The target is the cell division protein ZapA from Cyanophyceae, and the binder is a two-helix minibinder of 92 residues.

Target sequence: MEVKEDLYRLTLIVAQMGEAVITTTETVEKLAQKIDAIANALQTQGHHVQQQSYQIFALSDALQTLIDHQTESKKQVDKLIEALQDLIK

Starting binder sequence: SDDDEEVMKLLKKLLRLAKRARRIEDAEEEALGDIARAIKNLNEAVEDDDSDDDDIEEAKKNVKKAIKNFSKLEKKDIKVKMKMKEVEEALA

Structure prediction before any mutation:
């Protein structure tokens, strides 16, 4: 009785952790789309040096944001894996 | 009980999917590094007085290629995570 309720509660916590993983992944997808749009804009500007430098800075800034969120996604997936391994034992 | 066995089956499926997502995200980390190097090379080409227009356009092409490779991996990661969402909903 008590063990079954503990398993049920832990299963709900694992499901909530899984939802956080989904939300983080959606953020990573949006950032990937933003980086692609900036790269496309850079390709169409030709050889305007000052505009190129601005767009390169925008790419670098967006990439750093993408890296930060991808790192967070990996951390959340690692926590989910650990929780699942402990629960299944 | 049969309910407990079904919950355990779903948890094991979720673990397999999470491990698959994690391997894709390891590949994503490498692809992000490729994008960073491509952007660095582009910046150097734009800043170098000796670079010609062909060098700059090749560097822009390499940035787009690196982004495309990352985007392919992200699409795979999303597919796995949508399957994880289905399992989570079954657990709820």
């Amino acid at each position: 009785m008590e063990v079954k309720e503990d398993l049920y509660r832990l299963t709900l916590i694992v499901a909530q952790m899984g939802e956080a993983v989904i939300t983080t992944t959606e953020t990573v997808e949006k950032l990937a789309q933003k980086i692609d749009a900036i790269a496309n804009a850079l390709q169409t500007q030709g050889h305007h040096v000052q505009q190129q430098s601005y767009q390169i800075f925008a790419l670098s800034d967006a990439l750093q944001t993408l890296i930060d969120h991808q790192t967070e996604s990996k951390k959340q997936v690692d926590k989910l894996i650990e929780a699942l391994q402990d629960l299944i034992k | 009980s049969d309910d407990d066995e079904e919950v355990m089956k779903l948890l094991k499926k979720l673990l397999r999917l999470a491990k698959r997502a994690r391997r894709i995200e390891d590949a994503e980390e490498e692809a992000l590094g490729d994008i960073a190097r491509a952007i660095k090379n582009l910046n150097e080409a734009v800043e170098d007085d000796d670079s010609d227009d062909d060098d700059i356009e090749e560097a822009k092409k390499n940035v787009k290629k690196a982004i495309k490779n990352f985007s392919k991996l992200e699409k795979k990661d999303i597919k796995v995570k949508m399957k994880m969402k289905e399992v989570e909903e079954a657990l709820a």

Everything below, structures and outcomes alike, is computed: a model judges how well each interface should bind, and nothing has been measured in a laboratory.

## Trial 1: Glu25Gln

Does the binder need a negative charge at position 25, midway along helix 1? This candidate swaps glutamate for glutamine, similar in size but neutral.

Result: predicted affinity is about unchanged, so Glu25 stays in the working design, the best version so far. Glu25 hydrogen-bonds to the target's Ser73, lies against Lys74, and bonds to Gln70 through its backbone. Gln25 keeps all of this and also touches the target's Val77. The charge probably matters little here because an uncharged amide can make the same contacts.

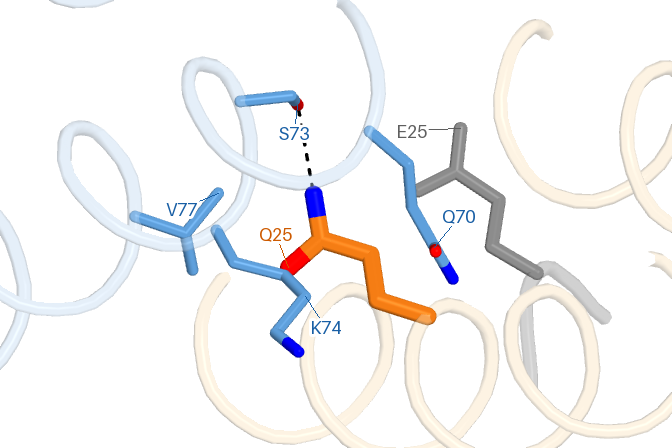
Glu25Gln, with the old side chain in gray, the new one in orange and the target's Gln70, Ser73, Lys74 and Val77 in blue. Only one of the repeated predictions is pictured each time, with dashes for its possible hydrogen bonds; the description keeps to bonds found in a majority of the models.

## Trial 2: Glu25Gln with Asn43Arg

What if the same glutamine is joined by a second replacement, Asn43Arg, near the end of helix 1?

Result: the pair is computed to be neither favorable nor unfavorable, and neither replacement is kept. Gln25 still bonds to the target's Ser73, though the backbone bond to Gln70 is gone. At position 43, asparagine and arginine both rest on the target's Ile56. Arginine's extra length and charge bring no new contact, which may be why they bring no gain.

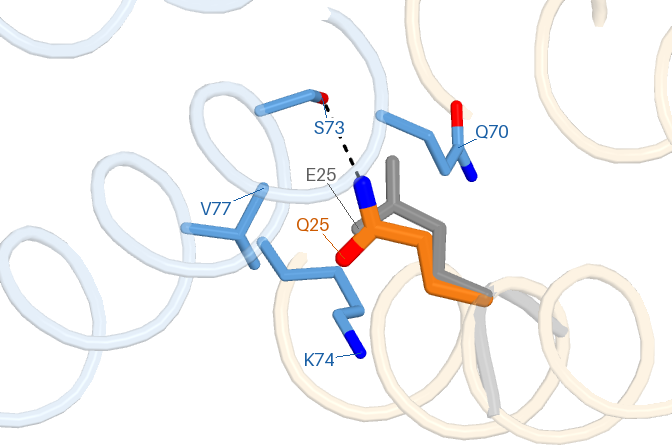
Glu25Gln from the paired candidate, beside the target's Gln70, Ser73, Lys74 and Val77.

## Trial 3: Leu91Lys

Is a greasy side chain needed at position 91, next to the binder's last residue? Leu91Lys puts a long, charged one there.

Result: the change leaves predicted binding about where it was, and Leu91 remains. Leucine touches only the target's Thr11, and so does lysine. Thr11 is itself partly polar, so it plausibly accepts either neighbor.

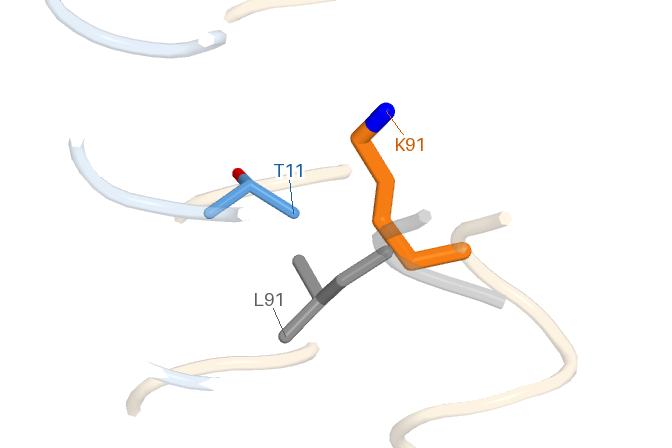
Leu91Lys beside the target's Thr11.

## Trial 4: Lys81Arg

Lysine and arginine are both long and positively charged. Are they interchangeable at position 81, in the later part of helix 2?

Result: this candidate is predicted to bind far more weakly, and Lys81 stays. Yet Arg81 keeps every contact lysine had: it packs against the target's Val21 and Thr25 and hydrogen-bonds to Thr25 and Ser73. It even adds a bond to the backbone of Val21. Elsewhere, the binder's Lys64 loses its contacts with the target's Gln43. The local contacts don't explain so large a drop. Arginine's bulkier end group may fit poorly, but that is only a guess.

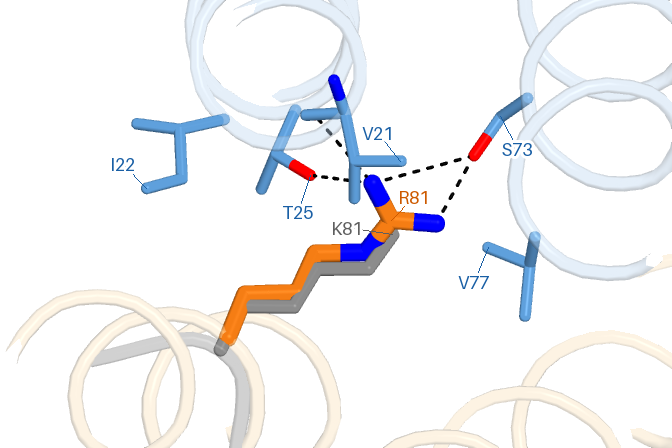
Lys81Arg among the target's Val21, Ile22, Thr25, Ser73 and Val77.

## Trial 5: Ala18Phe

Position 18, in the first half of helix 1, holds a small alanine. Would a large aromatic ring do more there?

Result: predicted affinity barely moves, and Ala18 is retained. Alanine touches only the target's Ile81, whereas Phe18 reaches Val21, Val77, Leu80, Ile81 and Leu84. So much added greasy contact might be expected to help, and the contacts don't show why it doesn't. One small loss is that the binder's Arg22 no longer lies against Lys74.

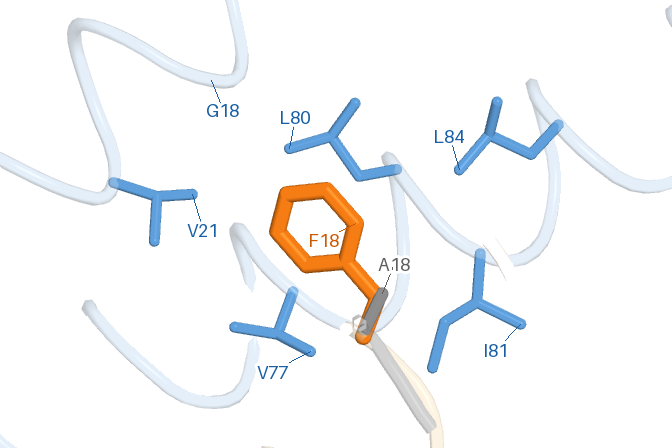
Ala18Phe with the target's Gly18, Val21, Val77, Leu80, Ile81 and Leu84.

## Trial 6: Glu88Lys

Near the end of helix 2, what happens if the charge at position 88 is reversed, from glutamate to lysine?

Result: the reversal is predicted to make no real difference, so Glu88 is kept for now. Glutamate sits against the target's Ala15 and Gly18, uncomfortably close to the like-charged Glu19. Lys88 turns that clash of charges into a salt bridge and holds the other two contacts. Meanwhile the binder's Lys81 loses its bond to Ser73, which may offset some of the benefit.

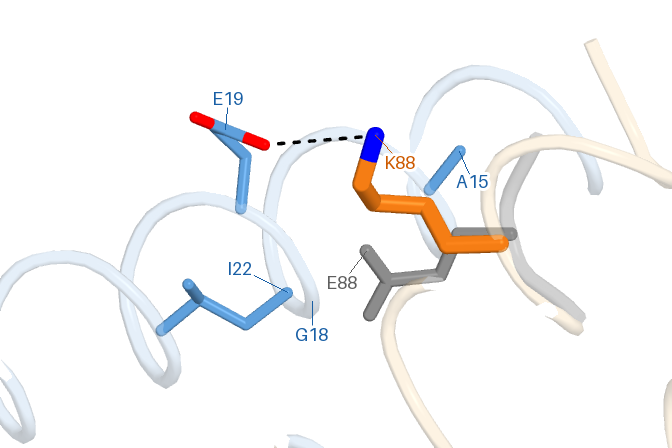
Glu88Lys beside the target's Ala15, Gly18, Glu19 and Ile22.

## Trial 7: Ile78Asn with Lys81Trp

This candidate changes two neighbors on helix 2: Ile78Asn brings in a polar side chain, and Lys81Trp a large aromatic one. Can the pair replace a greasy residue and a charged one?

Result: the double change is predicted to bind more weakly, and both original residues stay. Asn78 touches the target's Thr25 instead of Glu29. Trp81 packs against Val21, Val77 and Leu80, but gives up lysine's hydrogen bonds to Thr25 and Ser73. Losing those polar contacts may contribute, though the pair can't show which replacement does the harm.

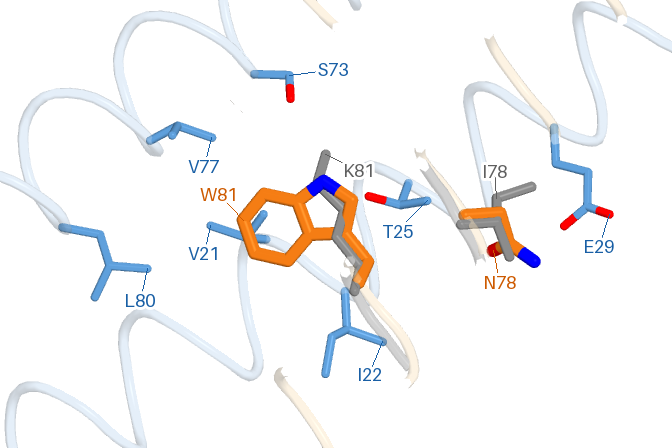
Ile78Asn and Lys81Trp with the target's Val21, Ile22, Thr25, Glu29, Ser73, Val77 and Leu80.

## Trial 8: Leu14Ser with Glu28Asp

How does helix 1 cope with two shorter side chains, Leu14Ser and Glu28Asp?

Result: taken together, they leave predicted affinity about the same, and the working design is not altered. Ser14 still touches the target's Leu84, as leucine did. Asp28, one carbon shorter than glutamate, hardly reaches Gln70 and loses the hydrogen bond there. Neither contact seems to carry much weight, although two opposing effects could also cancel.

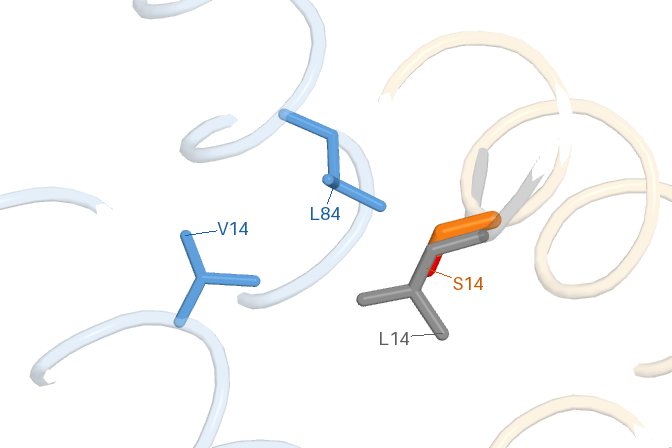
Leu14Ser from the paired candidate, beside the target's Val14 and Leu84.

## Trial 9: Ala18Gln

Position 18 returns, this time with a polar side chain of medium length. Does glutamine suit the spot?

Result: predicted affinity decreases sharply, and Ala18 stays. The model doesn't settle on a reliable placement for this candidate, so there are no new contacts to compare with alanine's touch on the target's Ile81. The surroundings are greasy, and a polar amide may be unwelcome there. That would also fit phenylalanine, which is larger but nonpolar, being tolerated.

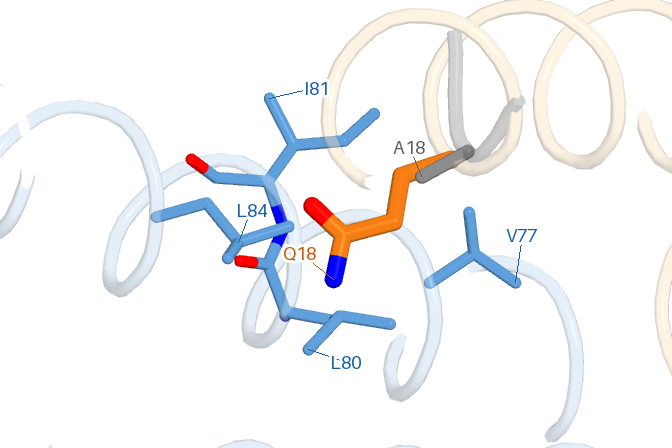
Ala18Gln laid onto the earlier design's pose, near the target's Val77, Leu80, Ile81 and Leu84.

## Trial 10: Leu14His

Serine has already been tried at position 14, alongside a second change. What about histidine, which is polar and carries a ring?

Result: this replacement is computed to be strongly unfavorable, and Leu14 remains. Again the model gives no dependable pose, so the loss can't be traced to particular contacts beyond leucine's original one with the target's Leu84. Since the small, polar serine got by, polarity alone is an unlikely culprit; the ring may simply fit badly.

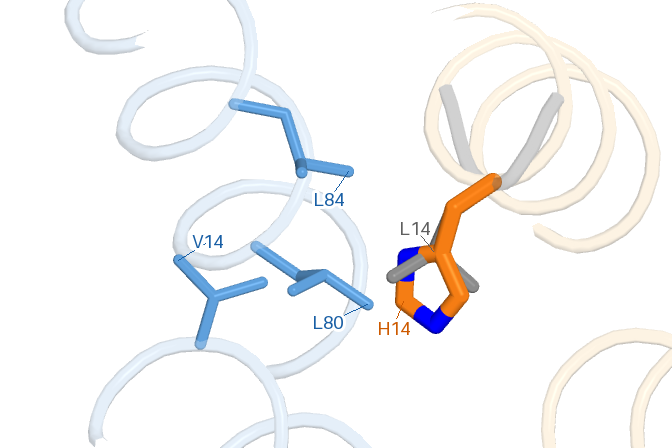
Leu14His laid onto the earlier design's pose, near the target's Val14, Leu80 and Leu84.

## Trial 11: Ile67Leu with Lys81Leu

Would more leucine help helix 2? Ile67Leu is a subtle reshaping, while Lys81Leu removes a charge.

Result: the pair is predicted to bind far more weakly, and neither leucine is adopted. Leu67 keeps the target's Ile35 and trades Asp36 for Ala32. Leu81 packs against Met17, Gly18 and Val21 but loses contact with Thr25, along with the hydrogen bonds to Thr25 and Ser73. A nonpolar side chain can't replace those bonds, which may be part of the cost. The two changes aren't separated here.

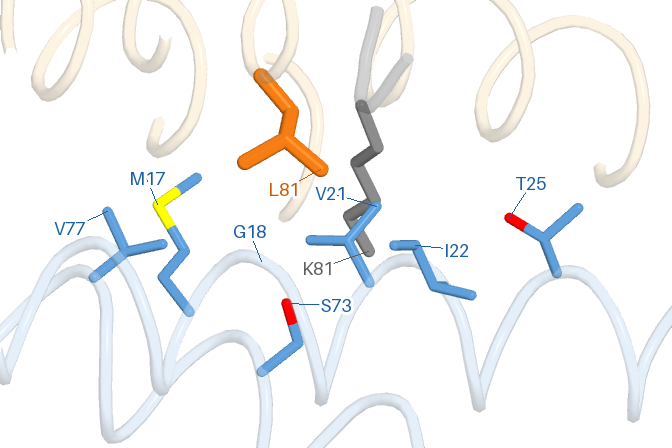
Lys81Leu from the paired candidate, with the target's Met17, Gly18, Val21, Ile22, Thr25, Ser73 and Val77.

## Trial 12: Glu88Leu

Position 88 has been tried with either charge. What if it has none, and is greasy instead?

Result: predicted affinity increases, and Leu88 is carried forward into the working design. Leucine still packs against the target's Ala15 and Gly18, and glutamate's repulsion with Glu19 is gone. Lysine removed that repulsion too, without a gain, so leucine's greasy character probably matters as well. The gain comes even though the binder's Lys81 loses its bond to Ser73.

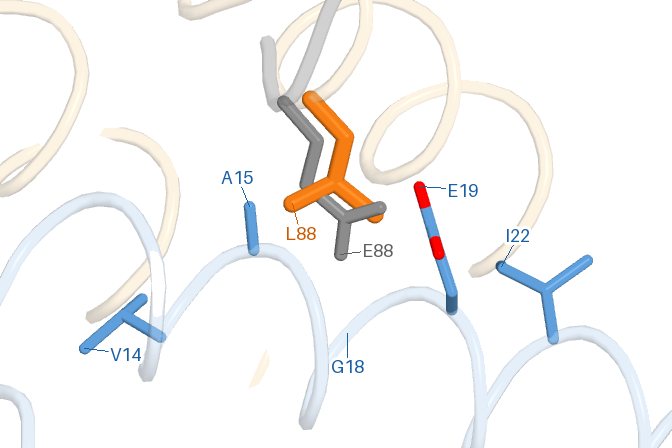
Glu88Leu against the target's Val14, Ala15, Gly18, Glu19 and Ile22.

## Trial 13: Glu57Thr

Near the start of helix 2, can a short threonine stand in for glutamate at position 57?

Result: the candidate is predicted to bind about as well as before, and Glu57 stays. Glutamate hydrogen-bonds to the target's His47 and rests against it; Thr57, being shorter, hardly reaches it. The binder's Lys60 gains a bond to Gln52, which may make up for the loss.

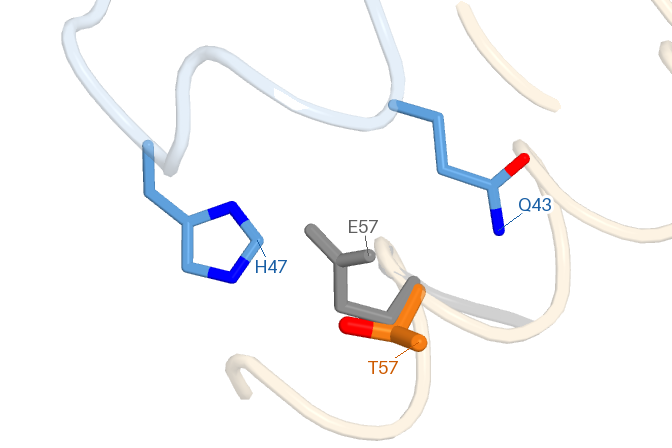
Glu57Thr beside the target's Gln43 and His47.

## Trial 14: Lys19Ala

How much does the long side chain at position 19, on helix 1, contribute? Alanine cuts it back almost to nothing.

Result: there is no clear change in predicted affinity, and Lys19 is left in place. Lysine lies against the target's Ile81, while Ala19 only grazes it. That single contact appears to be worth little.

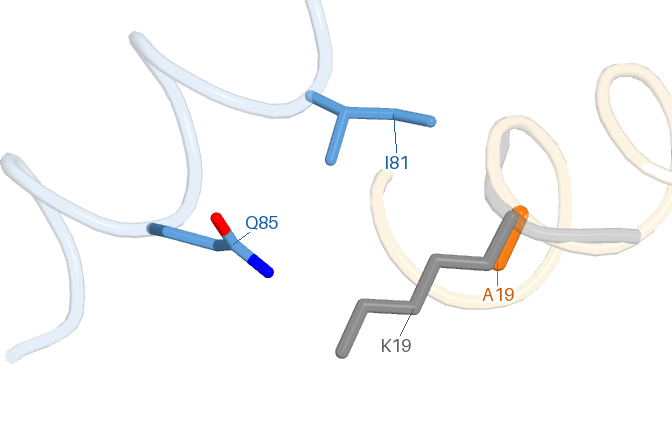
Lys19Ala beside the target's Ile81 and Gln85.

## Trial 15: Ile78Asn with Lys81Arg

Two replacements seen earlier now meet for the first time, with Leu88 in place. Do Asn78 and Arg81 work together?

Result: the combination is predicted to bind more weakly, so Ile78 and Lys81 remain. Asn78 has only slight contact with the target's Thr25 and Glu29. Arg81 again makes every contact lysine makes, and adds bonds to Ser73 and to the backbone of Val21. As before, extra hydrogen bonds don't bring better predicted binding, and the contacts don't say why.

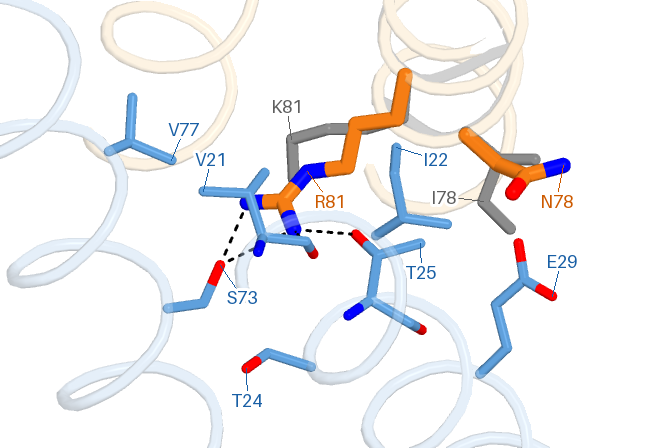
Ile78Asn and Lys81Arg with the target's Val21, Ile22, Thr24, Thr25, Glu29, Ser73 and Val77.

## Trial 16: Ala21Lys with Glu29Asp

On helix 1, Ala21Lys lengthens a side chain that has no steady contact with the target, and Glu29Asp shortens an acidic one. What does the pair do?

Result: the pair is predicted to bind more tightly, and both replacements join the working design. Lys21 packs against the target's Val21 and Val77 and hydrogen-bonds to Thr25, places alanine couldn't reach. Asp29 keeps glutamate's salt bridge with Lys74. The new lysine contacts are a plausible source of the gain, but the two changes were never tested apart.

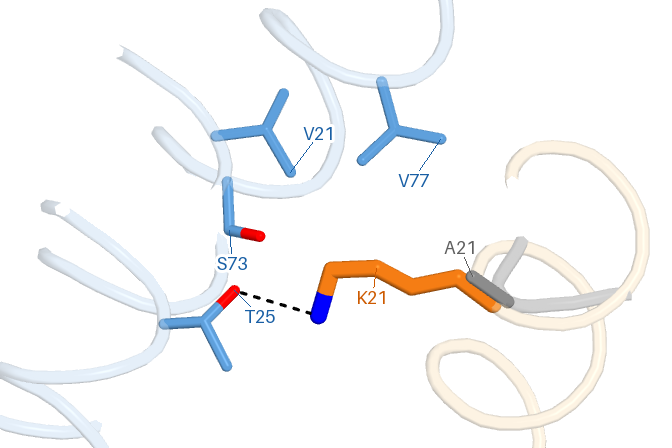
Ala21Lys from the paired candidate, with the target's Val21, Thr25, Ser73 and Val77.

## Trial 17: Leu14Tyr with Leu42Ile

Can position 14 take a larger ring, Leu14Tyr, while Leu42Ile makes a mild change of shape further along helix 1?

Result: predicted affinity falls by a large margin, and both leucines stay. No trustworthy pose emerges, so the fate of the old contacts, Leu14 with the target's Leu84 and Leu42 with Ile56, is unknown. Tyrosine, like histidine, puts a ring at position 14, which may be the difficulty, but the change at 42 can't be ruled out.

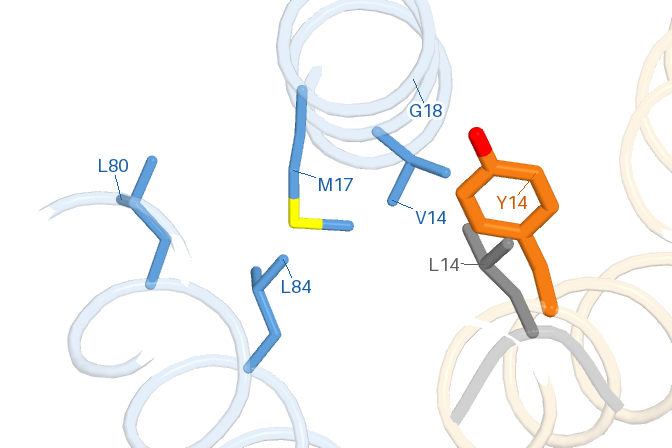
Leu14Tyr from the paired candidate, near the target's Val14, Met17, Gly18, Leu80 and Leu84.

## The final design

The best design is the one reached in trial 16, with Ala21Lys, Glu29Asp and Glu88Leu. It is predicted to bind far more tightly than the starting design.

Final binder sequence: SDDDEEVMKLLKKLLRLAKRKRRIEDAEDEALGDIARAIKNLNEAVEDDDSDDDDIEEAKKNVKKAIKNFSKLEKKDIKVKMKMKEVLEALA

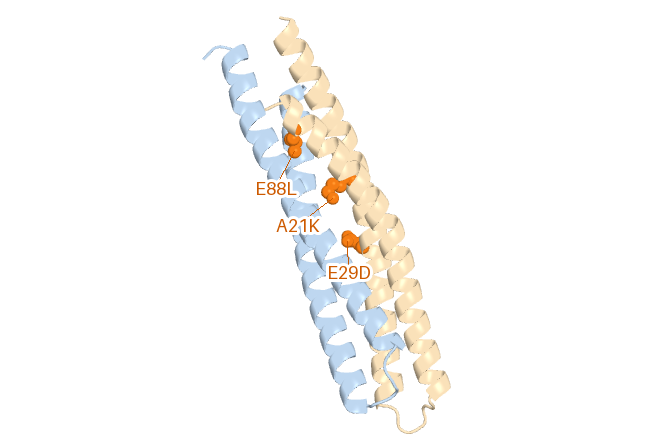
The final complex, with the target in pale blue, the binder in pale orange and the replaced side chains as orange spheres.

## What this target wants from a binder

The modelled interface rests on a greasy stripe along helix 1: Met8, Leu11, Leu15, Leu32, Ile35, Ile39, Leu42 and Val46 face the target's leucines and isoleucines. Most of these were never varied, so their importance is read from contacts alone. Within the stripe, the predictions favor keeping position 18 nonpolar, since alanine and phenylalanine do equally well and glutamine does badly. At position 14 they favor leucine and warn against rings, although the tyrosine result came with a second change.

On helix 2, position 88 favors a greasy side chain beside the target's Ala15 and Gly18; neither charge does as well. Position 81 favors lysine. Arginine alone is far worse, and tryptophan, leucine and arginine each do poorly in pairs. In the final model, Lys81 forms salt bridges with the target's Glu26 and Glu29.

Around the target's Thr25 and Lys74, the predictions favor Lys21 and Asp29 as a pair, with the credit unassigned. Positions 19, 25, 57 and 91 tolerate the changes tried, so they look like poor places to seek large gains. Above all, counting contacts is not enough: Phe18 and Arg81 both add them, and neither is predicted to help.